# Tuning a nanobody against a HotDog domain

A tryptophan, with a proline, a phenylalanine and a histidine as helical neighbors, marks this site on the target, an acyl-CoA thioesterase-like N-terminal HotDog domain-containing protein from Rhodobium. The binder is a nanobody, numbered sequentially along its chain. All structures and binding changes described here come from computation, not measurement.

Target sequence: MTVCLPELERANDLLAASPFAHWLRTEAVEAHGRIAVRMHVDEHHIGNPFLRAVQGGIVASLMDYAASLTLSLYLGRAELLRPLSVNVSYLRSVRDRDCLADAQIVRLGRRVATLTTRAWQDDAEKPCAVSQYTFVLS

Starting nanobody: EVQLVESGGGLVQAGGSLRLFCAASGFIFSALMTAWLRQAPGKRREWVALIGSSGSAAYADSVKDRFTISRDNAKNTVSLQMNSLKPEDTAIYFCARHGFHLQGLWGQGTQVTVSS

Here is the predicted structure of the unmutated complex.
């Protein structure tokens, strides 16, 4: 599936409406045929100054945007949906360089959607973190 | 139970100044950042200023160099100093505090009206 320019622009409009997405230094990009969120790592992301590793909560927040953006675009929503619950597994440290996240819709019911999300830096097949999201659709 | 309360809004002439305050009622909630947003009639809500937990600040282009966000840890408040106000700054101003997982608290808003 190829992401077209208007869809990418809509994705960035949703992110731009969020001051926290700005603070995280995120943007929507095309990666692997789908929309992903890229975070440009800076000093305020770093939790471990010796390893120059991004704080785990920051990595989780990046994945939040990937999941919410993916679902909100799919459903044609004017604002980013908020997840009901999330389960995160941290697999390896996120280092001081760009980090990306994308998401896939696993189940879409009338009232509930579930998504899986991954965050990576070098290789999307070797993610730094993965997560599962549940959204309530009303 | 934590609530955010905005204050300091009002009517001011163009070119004037106004200072908004955002206070949390109840226990302090640790947040990654606090932001000011505004919504003018018929327009989408837009953020105008934010301040992170470390004290770093950022501004939308439309208010840069005119607005200053600051934090007072002793009073558990965040303020927005608005100088050189223009009629286009007329809006309801909201503060929001954001934590992890897209969680946030919103206030009820305070009206700012700038007359020519």
């Amino acid at each position: 599936m190829t992401v077209c320019l208007p869809e990418l622009e809509r994705a960035n409009d949703l992110l731009a409406a969020s001051p926290f997405a700005h603070w995280l230094r995120t943007e929507a990009v095309e990666a692997h045929g789908r929309i992903a969120v890229r975070m440009h790592v800076d000093e305020h992301h770093i939790g471990n100054p010796f390893l120059r590793a991004v704080q785990g909560g920051i990595v989780a927040s990046l994945m939040d945007y990937a999941a919410s953006l993916t679902l909100s675009l799919y459903l044609g929503r004017a604002e980013l949906l908020r997840p009901l619950s999330v389960n995160v597994s941290y697999l390896r440290s996120v280092r001081d360089r760009d980090c990306l996240a994308d998401a896939q819709i696993v189940r879409l019911g009338r009232r509930v959607a579930t998504l899986t999300t991954r965050a990576w830096q070098d290789d999307a097949e070797k993610p730094c973190a993965v997560s599962q999201y549940t959204f309530v659709l009303s | 139970e934590v609530q955010l309360v905005e204050s300091g809004g009002g009517l001011v002439q163009a070119g004037g100044s106004l200072r908004l305050f955002c206070a949390a009622s109840g226990f302090i909630f640790s947040a990654l950042m606090t932001a000011w947003l505004r919504q003018a009639p018929g327009k989408r809500r837009e953020w105008v200023a934010l301040i992170g937990s470390s004290g770093s600040a950022a501004y939308a282009d439309s208010v840069k160099d005119r607005f200053t966000i600051s934090r007072d840890n002793a009073k558990n408040t965040v303020s927005l100093q608005m100088n050189s106000l223009k009629p286009e700054d007329t809006a309801i101003y909201f503060c929001a505090r954001h934590g992890f997982h897209l969680q946030g608290l919103w206030g009820q808003g305070t009206q700012v009206t700038v007359s020519s």

Initially, binder L32, M33, L50 and H98 gather around the patch formed by target P19, F20, H22 and W23, and framework residues A35's neighbors L37 and W47 join A35 itself against P19. In CDR3, F100 rests on target G57, H101 hydrogen-bonds to target D64, and L102 lies against target D64, Y65 and P83. Each variant carries replacements in the incumbent, the best design so far, and is compared with it.

## 1. L50P, G52P and F100Q

Together, L50P, G52P and F100Q are predicted to diminish binding. No reliable pose emerges, so the new contacts are unknown. The prolines may distort CDR2 beside target W23, and glutamine puts a polar group where a ring covered target G57, but their effects cannot be separated.

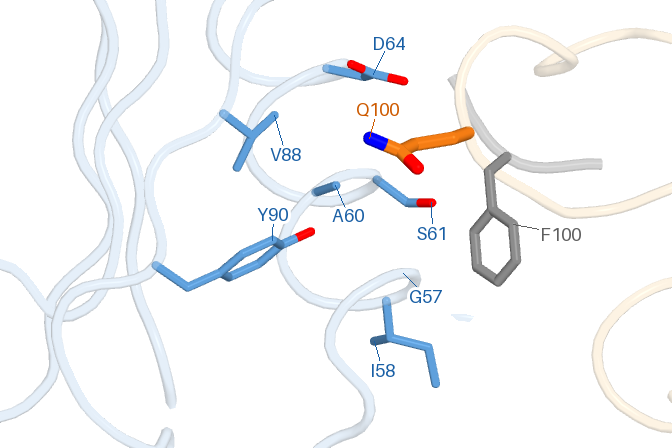
F100Q is shown with target residues including G57, S61 and D64, with the old side chain gray, the new one orange and the target blue. The close-ups each come from a single predicted structure, whose polar contacts are dashed; a bond that most other predictions lack is treated as absent in the text.

## 2. G52R

G52R is computed to be unfavorable. The glycine only grazes target W23, and the arginine variant cannot be placed with confidence. A long, charged side chain may not fit this part of CDR2.

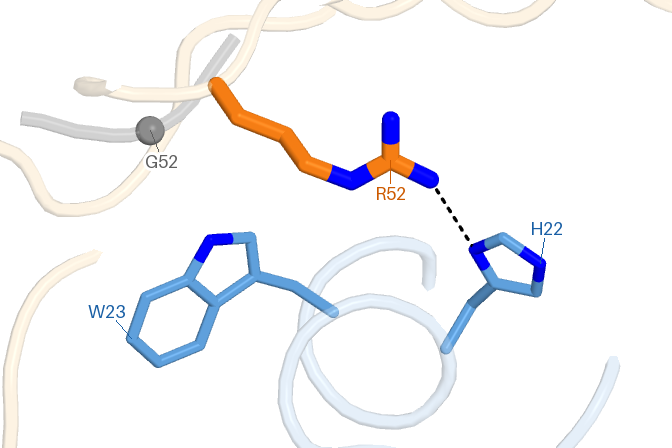
G52R is shown with target H22 and W23.

## 3. L50R

L50R is predicted to diminish binding, again leaving the pose uncertain. The leucine nestles against target P19, H22 and W23, a largely nonpolar surface that probably cannot compensate for burying a charge.

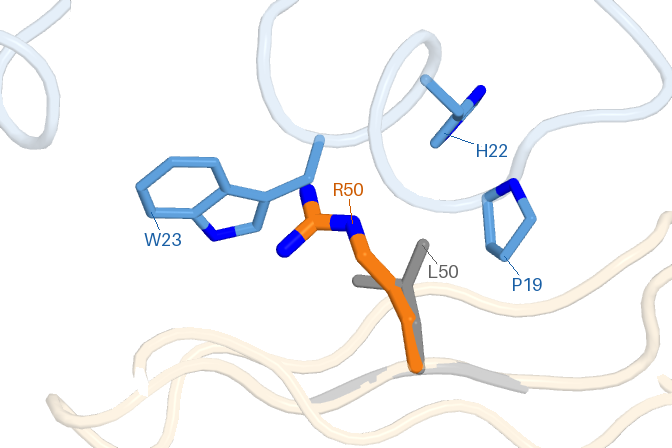
L50R, laid onto the earlier pose, is shown with target P19, H22 and W23.

## 4. H98P, F100S and L102G

The combination of H98P, F100S and L102G is computed to be unfavorable and yields no dependable pose. It removes CDR3 side chains that meet target F20, G57 and the surface around Y65. Lost packing and an altered loop shape are both plausible causes.

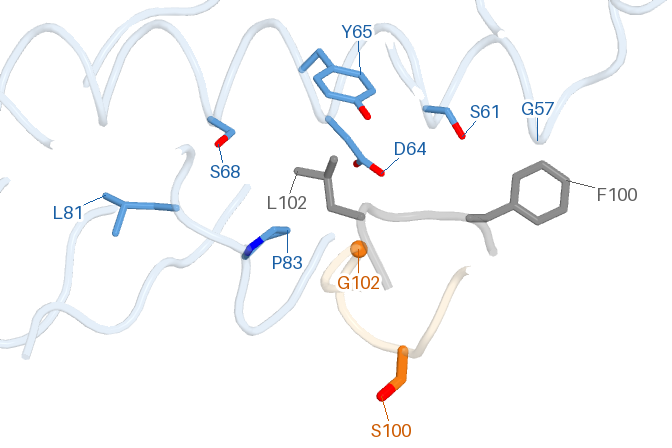
L102G and F100S, laid onto the earlier pose, are shown with target residues including G57, D64 and Y65.

## 5. L102T

On its own, L102T is predicted to diminish binding. Threonine is shorter and more polar than leucine, so it may cover target D64, Y65 and P83 less well, though the model is too uncertain to show this.

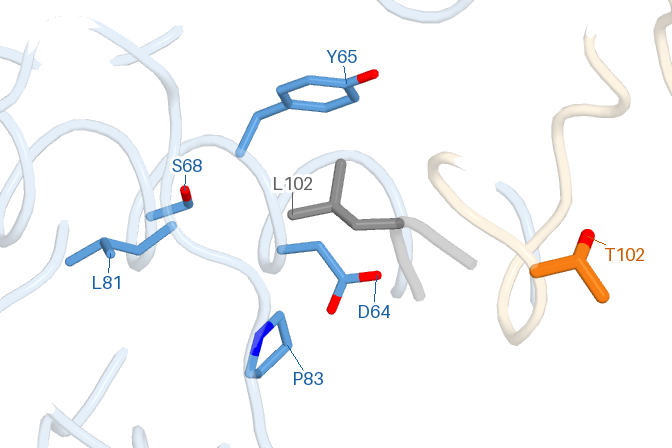
L102T, laid onto the earlier pose, is shown with target D64, Y65, S68, L81 and P83.

## 6. M33Y

For M33Y, the computed effect is unfavorable, with no trustworthy pose. Flexible methionine fits against target P19, F20 and W23, where a broad, rigid ring may lack room.

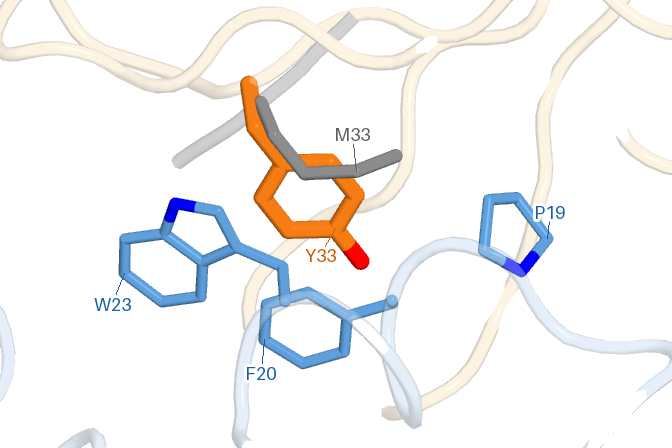
M33Y, laid onto the earlier pose, is shown with target P19, F20 and W23.

## 7. L32F and A35F

Pairing L32F with A35F is predicted to diminish binding, and the complex is poorly defined. Binder L32 already touches target F20 and W23, and binder A35 touches target P19, so either ring could cause crowding. The starting design remains the incumbent.

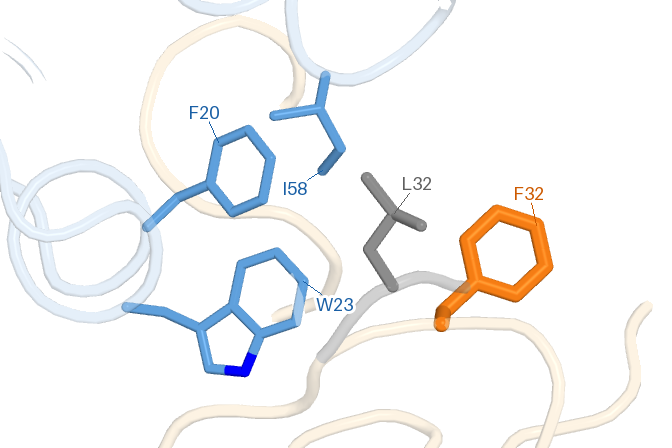
L32F, laid onto the earlier pose, is shown with target F20, W23 and I58.

## 8. A58E

A58E is predicted to boost binding and becomes the incumbent. Alanine merely brushes target H22, whereas glutamate hydrogen-bonds to it and forms a salt bridge with target R25. Charge complementarity in this part of CDR2 apparently outweighs the loss of binder L50's contact with target H22.

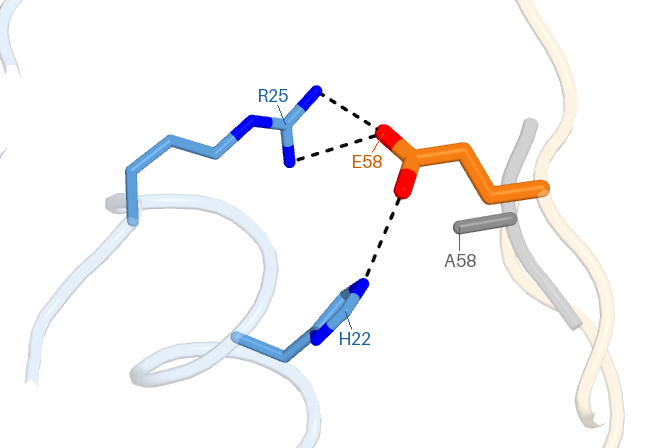
A58E is shown with target H22 and R25.

## 9. F100L and L102G

With F100L and L102G, predicted binding is essentially unchanged, so the incumbent stays. In its model, binder F100 lies against target G57 and I58 and makes a backbone hydrogen bond to target S61; leucine only skims target Q55 and G57. G102 gives up the packing on target D64 and Y65. These losses do not explain the even result.

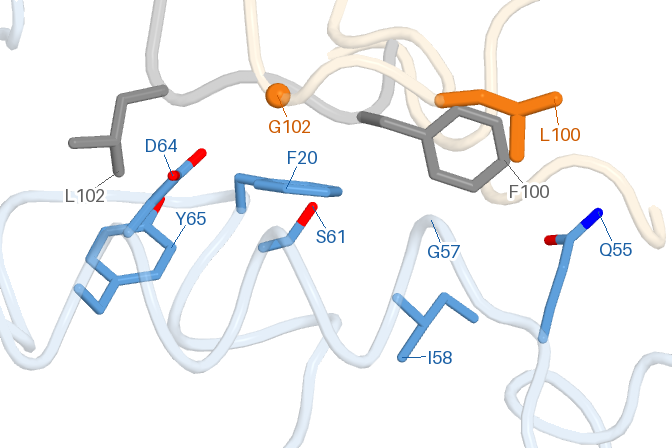
F100L and L102G are shown with target residues including G57, S61, D64 and Y65.

## 10. H98F, H101G and G104E

H98F, H101G and G104E together are predicted to boost binding greatly, and all pass into the new incumbent. Binder F98 covers target P19 as well as F20, a good match for a nonpolar ring. Binder H101 is only loosely engaged in the preceding model, while G101 hydrogen-bonds through its backbone to target D64. E104 brings a negative charge just within reach of target R82.

Elsewhere, binder F100 gains target A60 and D64, binder L32 trades target W23 for G57, and binder A35 and L37 leave target P19. No single replacement can take the credit.

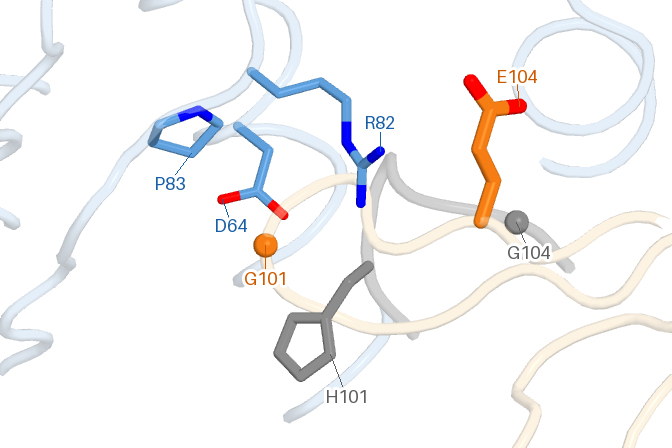
H101G and G104E are shown with target D64, R82 and P83.

## 11. L50Y and F100L

L50Y with F100L is computed to be favorable, and both are kept. The leucine at 50 now contacts only target W23; tyrosine stacks against both H22 and W23 and hydrogen-bonds to H22, which loses its bond to binder E58. Residue 100 moves from target A60, D64, V86 and V88 to G57. Binder W106 takes up target P19 as binder M33 and W47 release it. Aromatic packing may help, but the replacements are not separated.

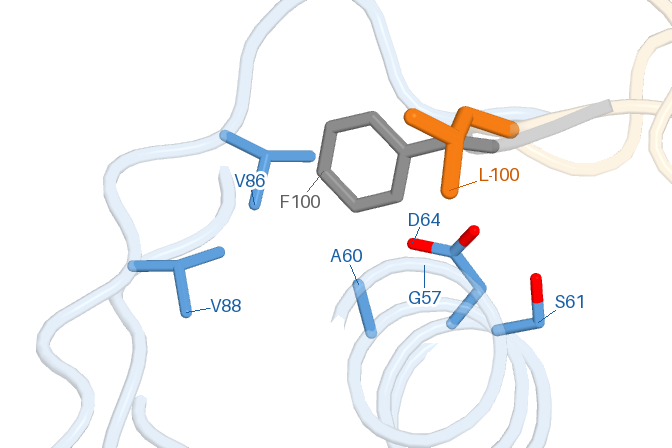
F100L is shown with target G57, A60, S61, D64, V86 and V88.

## 12. S54D

S54D is predicted to diminish binding sharply. Neither serine nor aspartate has a lasting target contact, yet the pose shifts, and binder G101 and L102 lose their holds on target D64 and Y65, respectively. The effect seems indirect, and local contacts do not account for it.

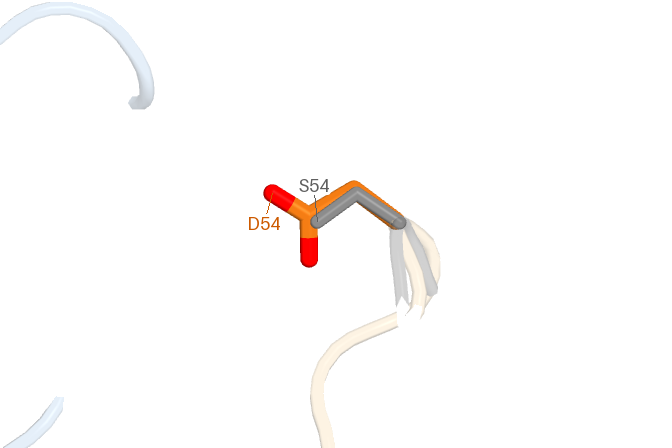
S54D is shown with the old binder laid onto the new pose and no target residue close enough to draw.

## 13. L102G

Alone, L102G is computed to be strongly unfavorable. Glycine keeps a backbone hydrogen bond to target R82 but loses the packing on target D64 and Y65, and binder G101's bond to D64 disappears. This replacement was tolerated in variant 9, so context matters: here it creates consecutive glycines, which may leave CDR3 too flexible.

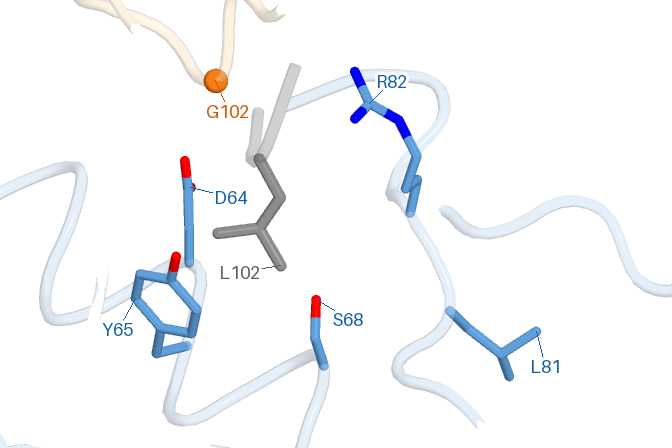
L102G is shown with target D64, Y65, S68, L81 and R82.

## 14. L32I, S54D and L102G

A large drop in binding is predicted for L32I, S54D and L102G combined. Binder I32 adds target W23 to its contact with F20, D54 stays clear of the target, and G102's backbone bonds to target S61 instead of R82. The shifted pose loses the binder's links from E58 to R25, F98 to P19 and G101 to D64. Since S54D and L102G are each unfavorable on this incumbent, little can be concluded about L32I.

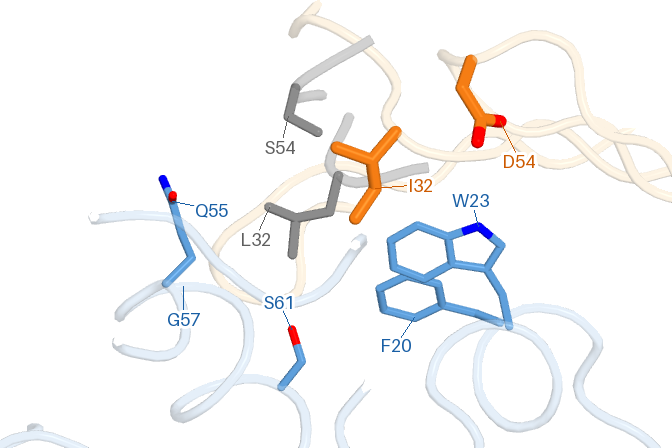
L32I and S54D are shown with target F20, W23, Q55, G57 and S61.

## 15. Y50F and G101H

Y50F and G101H are jointly predicted to boost binding, giving a new incumbent. Phenylalanine forfeits the hydrogen bond to target H22 but spans P19, H22 and W23. The restored histidine keeps the backbone bond to target D64, adds a side-chain bond to it, and rests against D64 and V86.

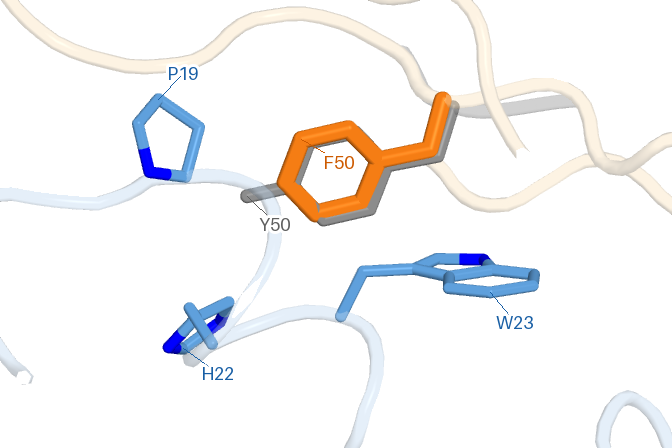
Y50F is shown with target P19, H22 and W23.

## 16. H101G

H101G is computed to be highly unfavorable, and the incumbent stands. The backbone bond to target D64 survives, but the side-chain bond and the packing on D64 and V86 vanish, as does binder E58's salt bridge with target R25. This suggests that histidine drives the gain in variant 15, and that variant 10 may owe its gain to the other replacements.

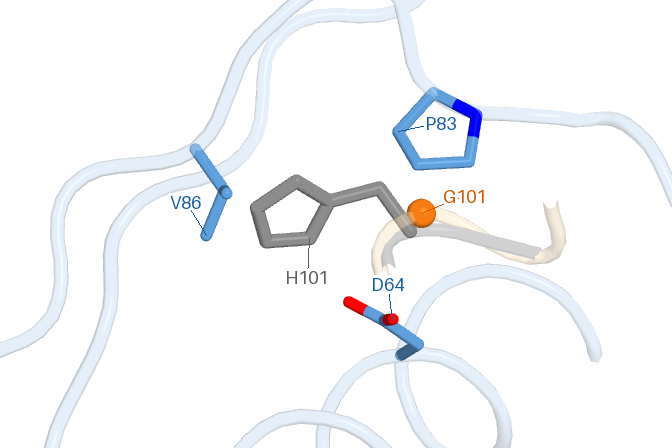
H101G is shown with target D64, P83 and V86.

## The resulting design

Variant 15 is the best overall, with a confidently modelled interface and far better predicted binding than the start. Its net replacements are L50F, A58E, H98F, F100L and G104E.

Final nanobody: EVQLVESGGGLVQAGGSLRLFCAASGFIFSALMTAWLRQAPGKRREWVAFIGSSGSAEYADSVKDRFTISRDNAKNTVSLQMNSLKPEDTAIYFCARFGLHLQELWGQGTQVTVSS

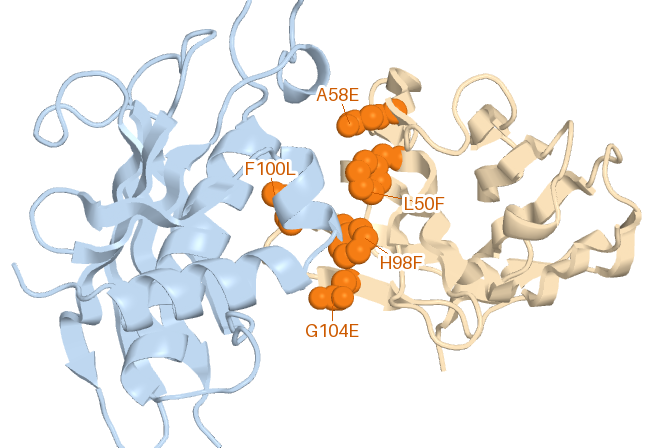
The whole final complex shows the target in pale blue, the binder in pale orange and side chains that differ from the start as orange spheres.

## What the target wants

The predictions favor nonpolar coverage of target P19, F20 and W23. Binder F50 and F98 supply rings, supported by L32, M33, L37 and W106, although neither ring's benefit is isolated.

Around target D64, they favor histidine at binder position 101 for hydrogen bonding and leucine at 102 for packing against D64 and Y65. Position 100 accommodates leucine or phenylalanine near target G57. Glutamates at binder positions 58 and 104 form salt bridges with target R25 and R82, with the direct evidence belonging to E58.

The predictions argue against arginine at binder positions 50 and 52, tyrosine at 33, aspartate at 54 and shrinking 101 or 102 on their own. Variants with new prolines in the CDRs, or phenylalanine at both 32 and 35, are also disfavored.